Substitutions in a nanobody designed against staphylococcal general stress protein 13

The target is general stress protein 13 from Staphylococcus: MNNYKIGQHIKVRVTGIQPYGAFVETPNHTEGLIHISEIMDDYVHNLKKFLSEGQIVKAKILSIDDEGKLNLSLKDNDYFKIMSVRRKNNQY

The starting nanobody, numbered sequentially along its chain, was: QVQLVESGGGLAKPGGSLRLSCVATGTLKDINAKGWYRQAPGKDRELVAEIFSSGNTYYADSVKGRFTISRDDAKNAVYLQMSDLKSEDTAVYYCNIREFIDSGSGPSVKHYWGQGTRVTVSS

Predicted starting complex, target first:
């Protein structure tokens, strides 16, 4: 059953890391992607510094495509918000 | 074209061990992960364990410390060593390989499944 809604926050498991984003899977086995621009408000050039395969993260659903795949964001995630603030404060 | 051939299932006693093997034939270009799922009667299929191309592993909580996933890249194989087997481990076990692909809708993954190998744990 695919009852996901845009704006919903869900826990997802990271299942793959590529230069453009992280693949994830929901508890009911729906595929999702977190684009690299959706990790935090600041620049992210290496996703592997922030995410690992098998990791469970809470992400917000931004959209659902025609095949039912989810596009998600970590920008509202408390952990990644804190990391974004720390990176801005440590900029030279 | 791509086939996954599982072996190693069968009957075990509680506390016993089994080793599942899965060998892939055919060509896969961009493998993300290899793993094992299982389905018990009346239950949904669940992930048991997977090993990513990076070498990272994931285990379901129900099997942590008892099962070990491993791979042999030269043989295009993935293994599941099952130890301290319990009756709740009784299920059909399916080999799975996940491949990164580009679909018509952009980046995606594709799953390949084996036929399943039955594991029965009973006294």
């Amino acid at each position: 059953m695919n009852n996901y809604k845009i704006g919903q926050h869900i826990k997802v498991r990271v299942t793959g890391i590529q230069p453009y984003g992280a693949f994830v899977e929901t508890p009911n086995h729906t595929e999702g992607l977190i684009h690299i621009s959706e990790i935090m408000d600041d620049y992210v050039h290496n996703l592997k510094k922030f995410l690992s395969e098998g990791q469970i993260v809470k992400a917000k659903i931004l959209s659902i495509d025609d095949e039912g795949k989810l596009n998600l964001s970590l920008k509202d995630n408390d952990y990644f918000k804190i990391m974004s603030v720390r990176r801005k404060n440590n900029q030279y | 074209q791509v086939q996954l051939v599982e072996s190693g299932g069968g009957l075990a006693k509680p506390g016993g061990s089994l080793r599942l093997s899965c060998v892939a034939t055919g060509t896969l270009k961009d493998i993300n992960a290899k793993g094992w799922y299982r389905q018990a009667p009346g239950k949904d299929r669940e992930l048991v364990a997977e090993i990513f191309s990076s070498g990272n592993t994931y285990y379901a909580d129900s099997v942590k410390g008892r099962f070990t996933i491993s791979r042999d890249d030269a043989k295009n194989a993935v293994y599941l060593q099952m130890s301290d087997l319990k009756s709740e481990d009784t299920a059909v076990y399916y080999c799975n390989i996940r491949e990164f692909i580009d679909s018509g809708s952009g980046p995606s993954v594709k799953h390949y499944w084996g036929q399943g190998t039955r594991v029965t744990v009973s006294s």

All structures and binding outcomes here were predicted by computer, not measured.

The first variant changed phenylalanine 52 to histidine in CDR2, and predicted affinity decreased. The phenylalanine had rested against the target's Thr15 and Glu53, possibly a poorer fit for a smaller, more polar ring. No reliable binding arrangement emerged with histidine, and the starting design remained the baseline.

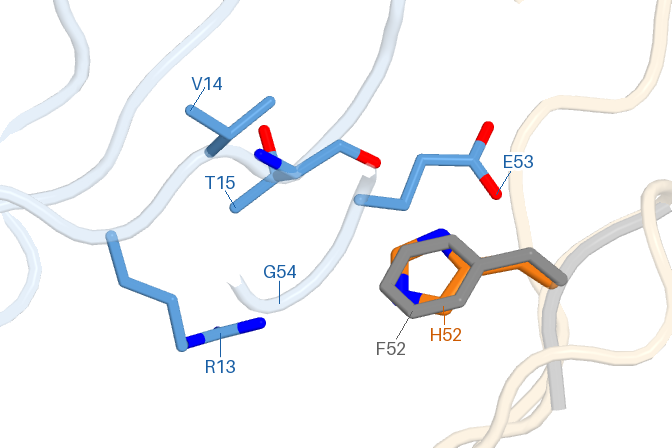
Phenylalanine 52 to histidine near target Arg13, Thr15 and Glu53, with the old side chain gray, the new one orange and target residues blue. Only one of the repeated predictions is pictured each time, with dashes for its possible hydrogen bonds; some don't hold up in repeat predictions, and the text doesn't count them.

Changing valine 109 to leucine in CDR3 produced a large increase in predicted affinity. Both side chains lay against the target's Phe23 and Glu31, so the longer leucine probably filled the space beside the aromatic ring better. Although the binder's Ser105 lost its hydrogen bond to target Glu67, this variant became the baseline.

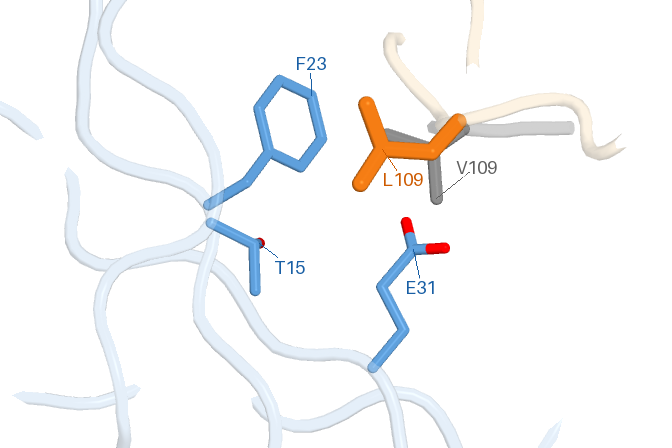
Valine 109 to leucine, beside target Thr15, Phe23 and Glu31.

With glutamate 50 to isoleucine in CDR2, predicted affinity decreased sharply. The glutamate had formed a salt bridge with target Arg13, whereas isoleucine found no lasting partner, presumably leaving that positive charge less well compensated. The binder's Arg98 gained a salt bridge to target Glu25 but lost its hydrogen bond to the Thr15 backbone, and binder Ser108 lost its bonds to target Glu31 and Lys69. Glu50 stayed.

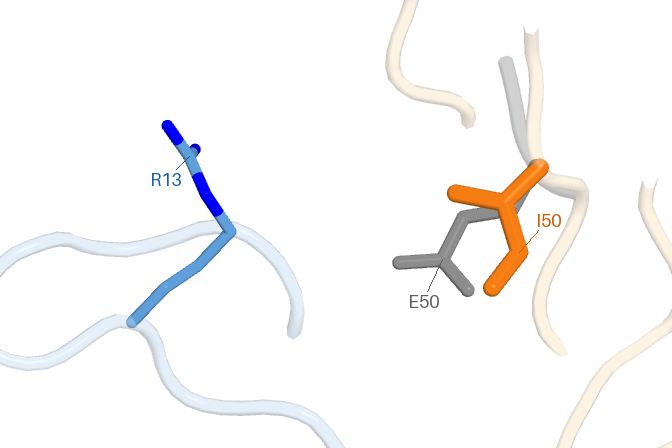
Glutamate 50 to isoleucine, opposite target Arg13.

Serine 54 to glutamate, also in CDR2, brought a large decrease in predicted affinity. Serine had hydrogen bonded to target Glu53. The glutamate reached a salt bridge with target Lys48 but placed its negative charge near Glu53, which also lost its bond to binder Asn56. Repulsion and lost bonding probably outweighed the new ion pair, and serine was retained.

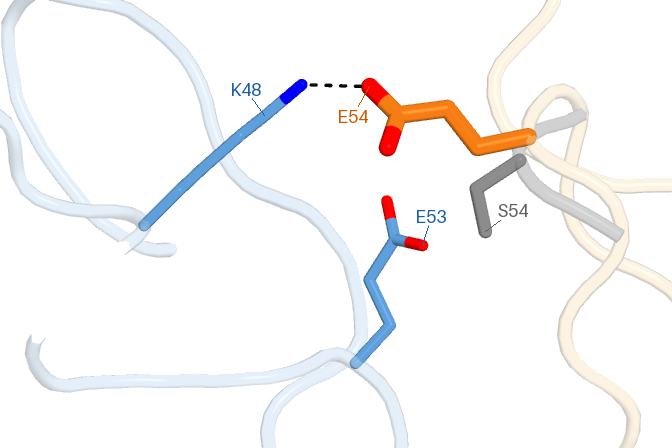
Serine 54 to glutamate, with target Lys48 and Glu53.

The next variant combined serine 54 to arginine with phenylalanine 100 to leucine in CDR3, and predicted affinity decreased steeply. The substitutions replaced the hydroxyl bonded to target Glu53 and the ring covering target Gly16, Gln18 and Phe23. Arginine might seem a natural partner for Glu53, but the complex could not be modelled with confidence, and neither substitution could be blamed individually. Both were dropped.

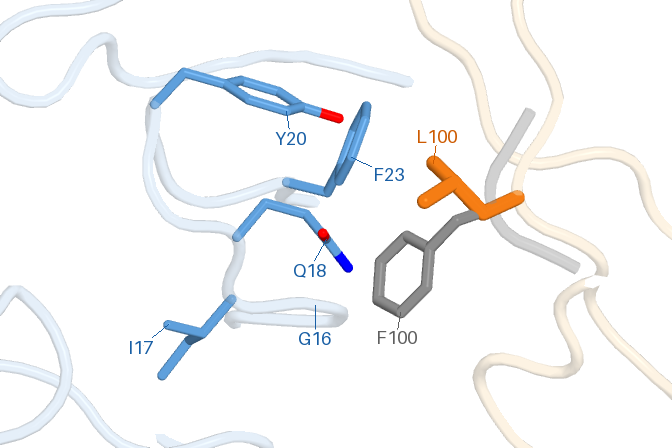
Phenylalanine 100 to leucine, near target Gly16, Gln18 and Phe23.

Asparagine 32 to alanine in CDR1, together with phenylalanine 52 to tyrosine, increased predicted affinity. Alanine gave up the asparagine's hydrogen bond to the target's Thr15 backbone and only grazed Thr15 and Gly16. Tyrosine kept the ring contacts with Thr15 and Glu53, extended them to target Gly54, and hydrogen bonded to target Arg13.

In the binder's framework, Tyr37 gained a hydrogen bond to target Glu25 and contact with His29, while the Arg45 backbone also bonded to His29. Meanwhile, binder Asn56, Arg98 and Ser108 lost hydrogen bonds to target Glu53, the Thr15 backbone and Glu31, respectively. The added hydroxyl plausibly helped, but neither substitution was tested alone. Both entered the baseline.

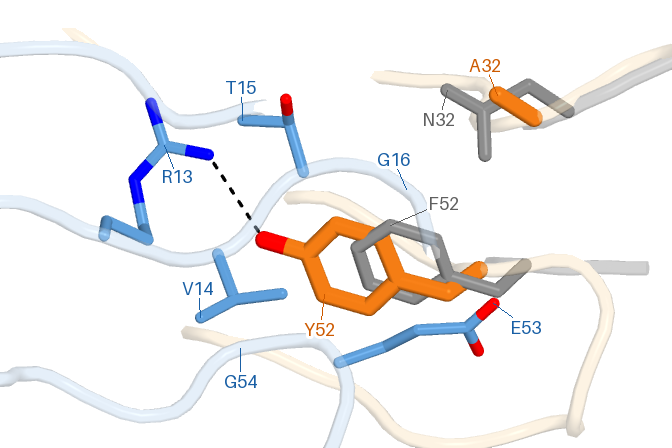
Phenylalanine 52 to tyrosine and asparagine 32 to alanine, with target Arg13, Thr15, Gly16, Glu53 and Gly54.

Predicted affinity decreased greatly with tyrosine 58 to glutamine in CDR2. Tyrosine had lain against target Arg13 and Ile56. Glutamine still touched Arg13 and bonded to the target's Gly54 backbone, and binder Tyr37 gained a bond to Arg13, but the Ile56 contact disappeared. These polar gains apparently could not replace a broad aromatic surface, so tyrosine stayed.

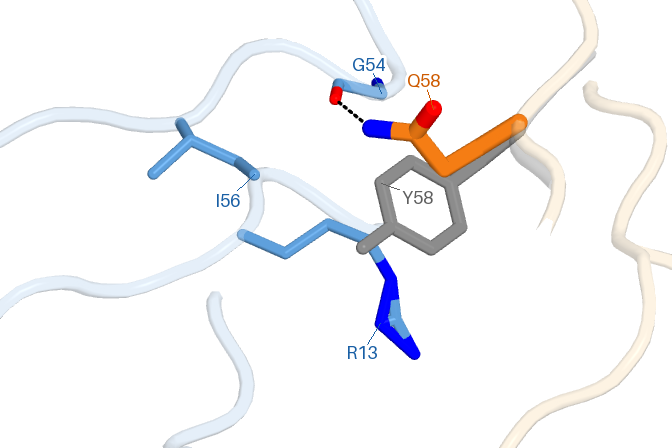
Tyrosine 58 to glutamine, beside target Arg13, Gly54 and Ile56.

Serine 54 to asparagine decreased predicted affinity. In this baseline, the serine bonded to target Glu53 through both its side chain and its backbone. Asparagine still touched and hydrogen bonded to Glu53, but the backbone bond vanished, as did the bond from neighbouring binder Ser53. The larger side chain probably disturbed the loop's close fit, and it was not kept.

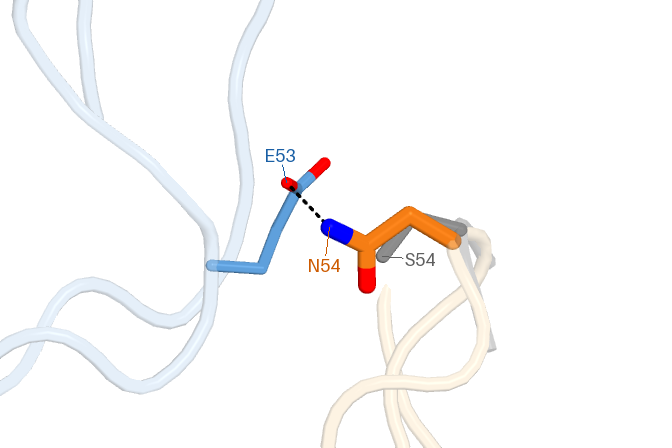
Serine 54 to asparagine, next to target Glu53.

When arginine 98 to aspartate was paired with phenylalanine 100 to isoleucine, both in CDR3, predicted affinity showed a large decrease. Arg98 had touched target Thr15 and formed salt bridges with Glu25 and Glu31, acids that an aspartate would be expected to repel. Isoleucine also removed the flat ring facing target Gly16, Gln18 and Phe23. With no dependable model of the complex, either explanation remained possible, and the baseline stood.

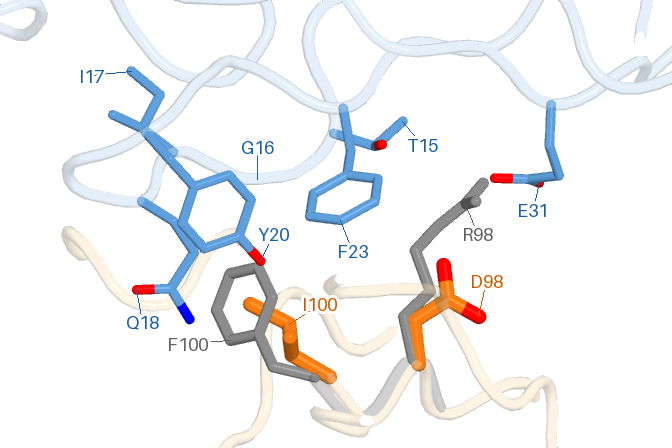
Phenylalanine 100 to isoleucine and arginine 98 to aspartate, laid onto the earlier design's pose near target Thr15, Gly16, Gln18, Phe23 and Glu31.

Phenylalanine 100 to tyrosine left predicted affinity essentially unchanged. The ring still covered target Gly16, Gln18 and Phe23, and a hydrogen bond to the Ile17 backbone appeared. That bond may only have repaid the cost of taking the hydroxyl out of water. The baseline kept phenylalanine.

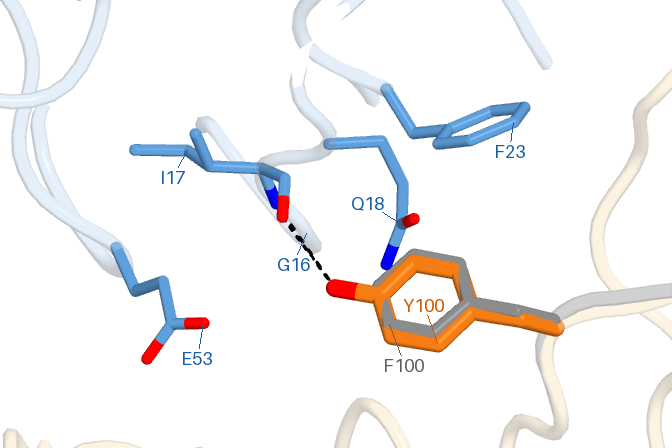
Phenylalanine 100 to tyrosine, with target Gly16, Ile17, Gln18 and Phe23.

Serine 54 to asparagine was then combined with arginine 98 to leucine, and predicted affinity decreased sharply. No trustworthy bound structure was obtained. Asparagine alone had already been unfavorable beside target Glu53, and the deeper decrease suggested a further cost from leucine, which cannot form salt bridges with target Glu25 and Glu31. Neither was carried forward.

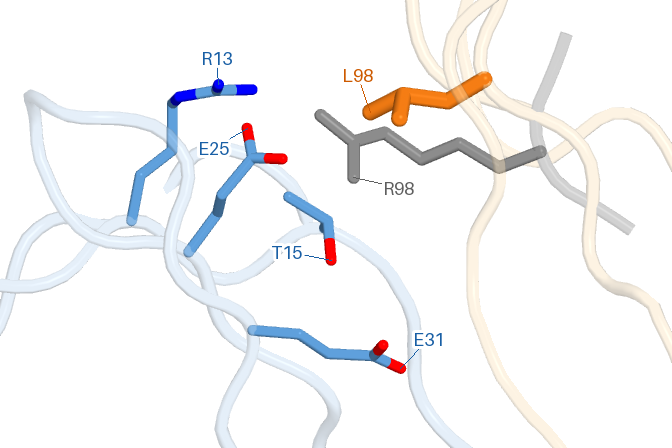
Arginine 98 to leucine, near target Arg13, Thr15, Glu25 and Glu31.

A large decrease in predicted affinity followed tyrosine 52 to phenylalanine together with phenylalanine 100 to arginine. The first removed the hydroxyl bonded to target Arg13, while the second put a flexible, charged chain where a ring had met target Gly16, Gln18 and Phe23. The binder's placement was too uncertain to reveal new contacts, and the two effects could not be separated. The baseline was unchanged.

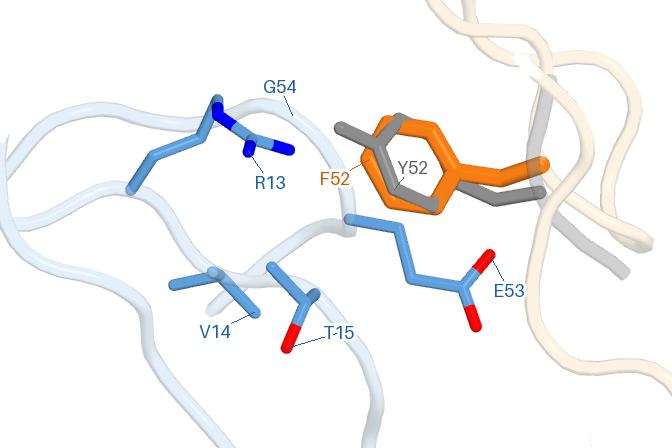
Tyrosine 52 to phenylalanine, near target Arg13, Thr15, Glu53 and Gly54.

For tyrosine 58 to isoleucine, predicted affinity decreased. Isoleucine touched target Arg13 and Gly54 but, like glutamine, missed Ile56. The binder also lost the Tyr37 bond to target Glu25, the Leu47 contact with Arg13 and the His111 contact with Glu31. Hydrophobicity alone seemed insufficient without the ring's reach, and Tyr58 remained.

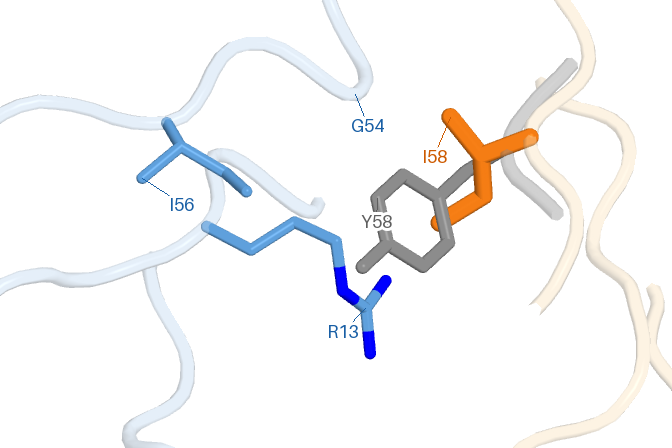
Tyrosine 58 to isoleucine, with target Arg13, Gly54 and Ile56.

Arginine 98 to lysine increased predicted affinity. Lysine preserved the contact with target Thr15 and the salt bridge to Glu25, and still sat near the like charge of Arg13, but no longer paired with Glu31. Binder His111 also let go of Glu31, while Leu109 gained contact and a backbone hydrogen bond with it. The slimmer cation may have let the loop settle better, though the contacts did not clearly explain the gain. Lys98 joined the baseline.

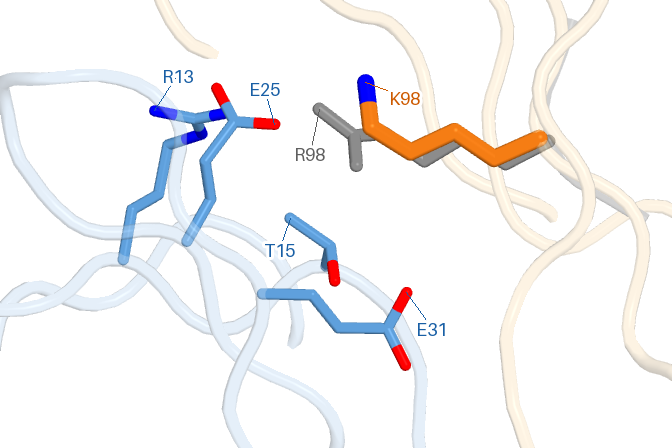
Arginine 98 to lysine, among target Arg13, Thr15, Glu25 and Glu31.

Glutamate 50 to valine with tyrosine 58 to phenylalanine gave a decrease in predicted affinity. Valine only brushed target Arg13, forfeiting the salt bridge, while phenylalanine retained contact with target Arg13 and Ile56 and added Gly54. Binder Tyr52 and His111 gained bonds to the target's Val14 backbone and Glu31, respectively, and Lys98 was no longer close to Arg13. The earlier isoleucine result at position 50 made the lost salt bridge the likelier cause, although this pair could not establish that. Both substitutions were discarded.

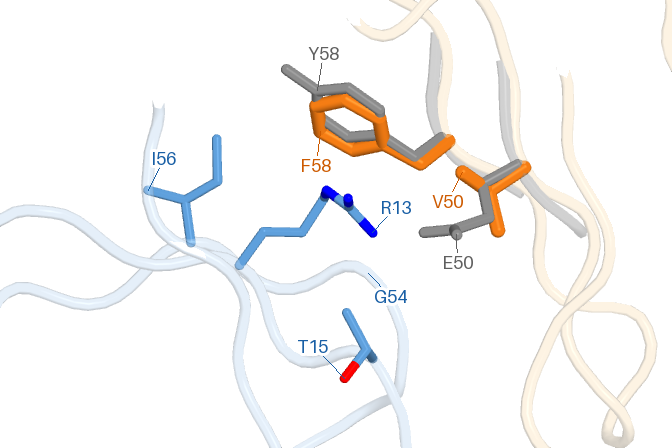
Tyrosine 58 to phenylalanine and glutamate 50 to valine, with target Arg13, Thr15, Gly54 and Ile56.

Leucine 109 to tryptophan decreased predicted affinity by a wide margin. Tryptophan still met target Phe23 and Glu31 and also reached Val24, but the backbone hydrogen bond to Glu31 was lost. Its bulky rings probably displaced the loop from a site that suited leucine better than the smaller valine. Leucine was kept.

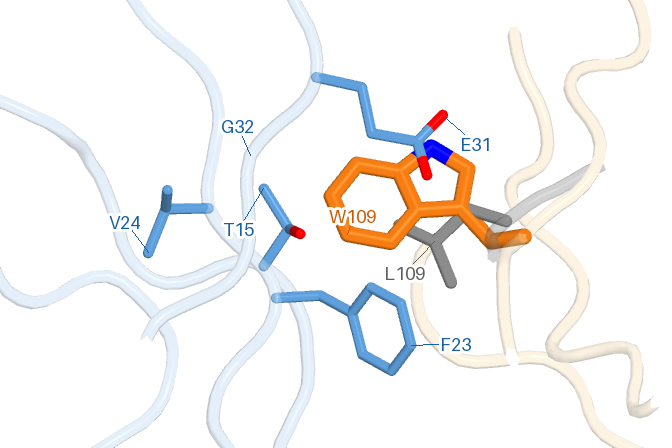
Leucine 109 to tryptophan, beside target Phe23, Val24 and Glu31.

The best design overall carried asparagine 32 to alanine, phenylalanine 52 to tyrosine, arginine 98 to lysine and valine 109 to leucine. It had a confidently modelled interface and a large increase in predicted affinity over the start.

Its sequence was: QVQLVESGGGLAKPGGSLRLSCVATGTLKDIAAKGWYRQAPGKDRELVAEIYSSGNTYYADSVKGRFTISRDDAKNAVYLQMSDLKSEDTAVYYCNIKEFIDSGSGPSLKHYWGQGTRVTVSS

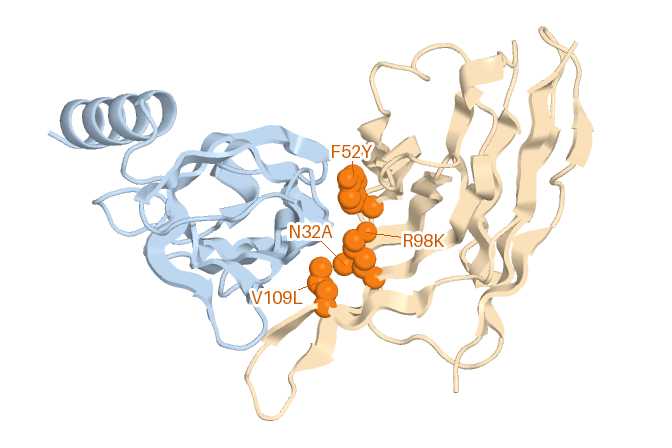
The final complex, with the target pale blue, the binder pale orange and the side chains that differ from the start as orange spheres.

For this target, the predictions favor surrounding its Arg13 with an acid at binder position 50 and aromatic rings at 52 and 58. Tyrosine is the best-supported choice for both rings, although its advantage at 52 appeared only alongside Ala32. The target's Glu53 is best met by a small serine at binder position 54, and its Glu25 by a positive charge at 98, preferably lysine. Around the target's Phe23, the predictions favor phenylalanine or tyrosine at binder position 100 and a medium-sized leucine at 109. Framework Tyr37, Arg45 and Leu47 and CDR3 Pro107 also contact the target, but were never varied.

The predictions argue against hydrophobic replacements for binder Glu50, histidine at 52, larger or acidic residues at 54, non-aromatic residues at 58 and tryptophan at 109. Removing the positive charge at 98 or the ring at 100 also looks risky, though both were tried only alongside other substitutions.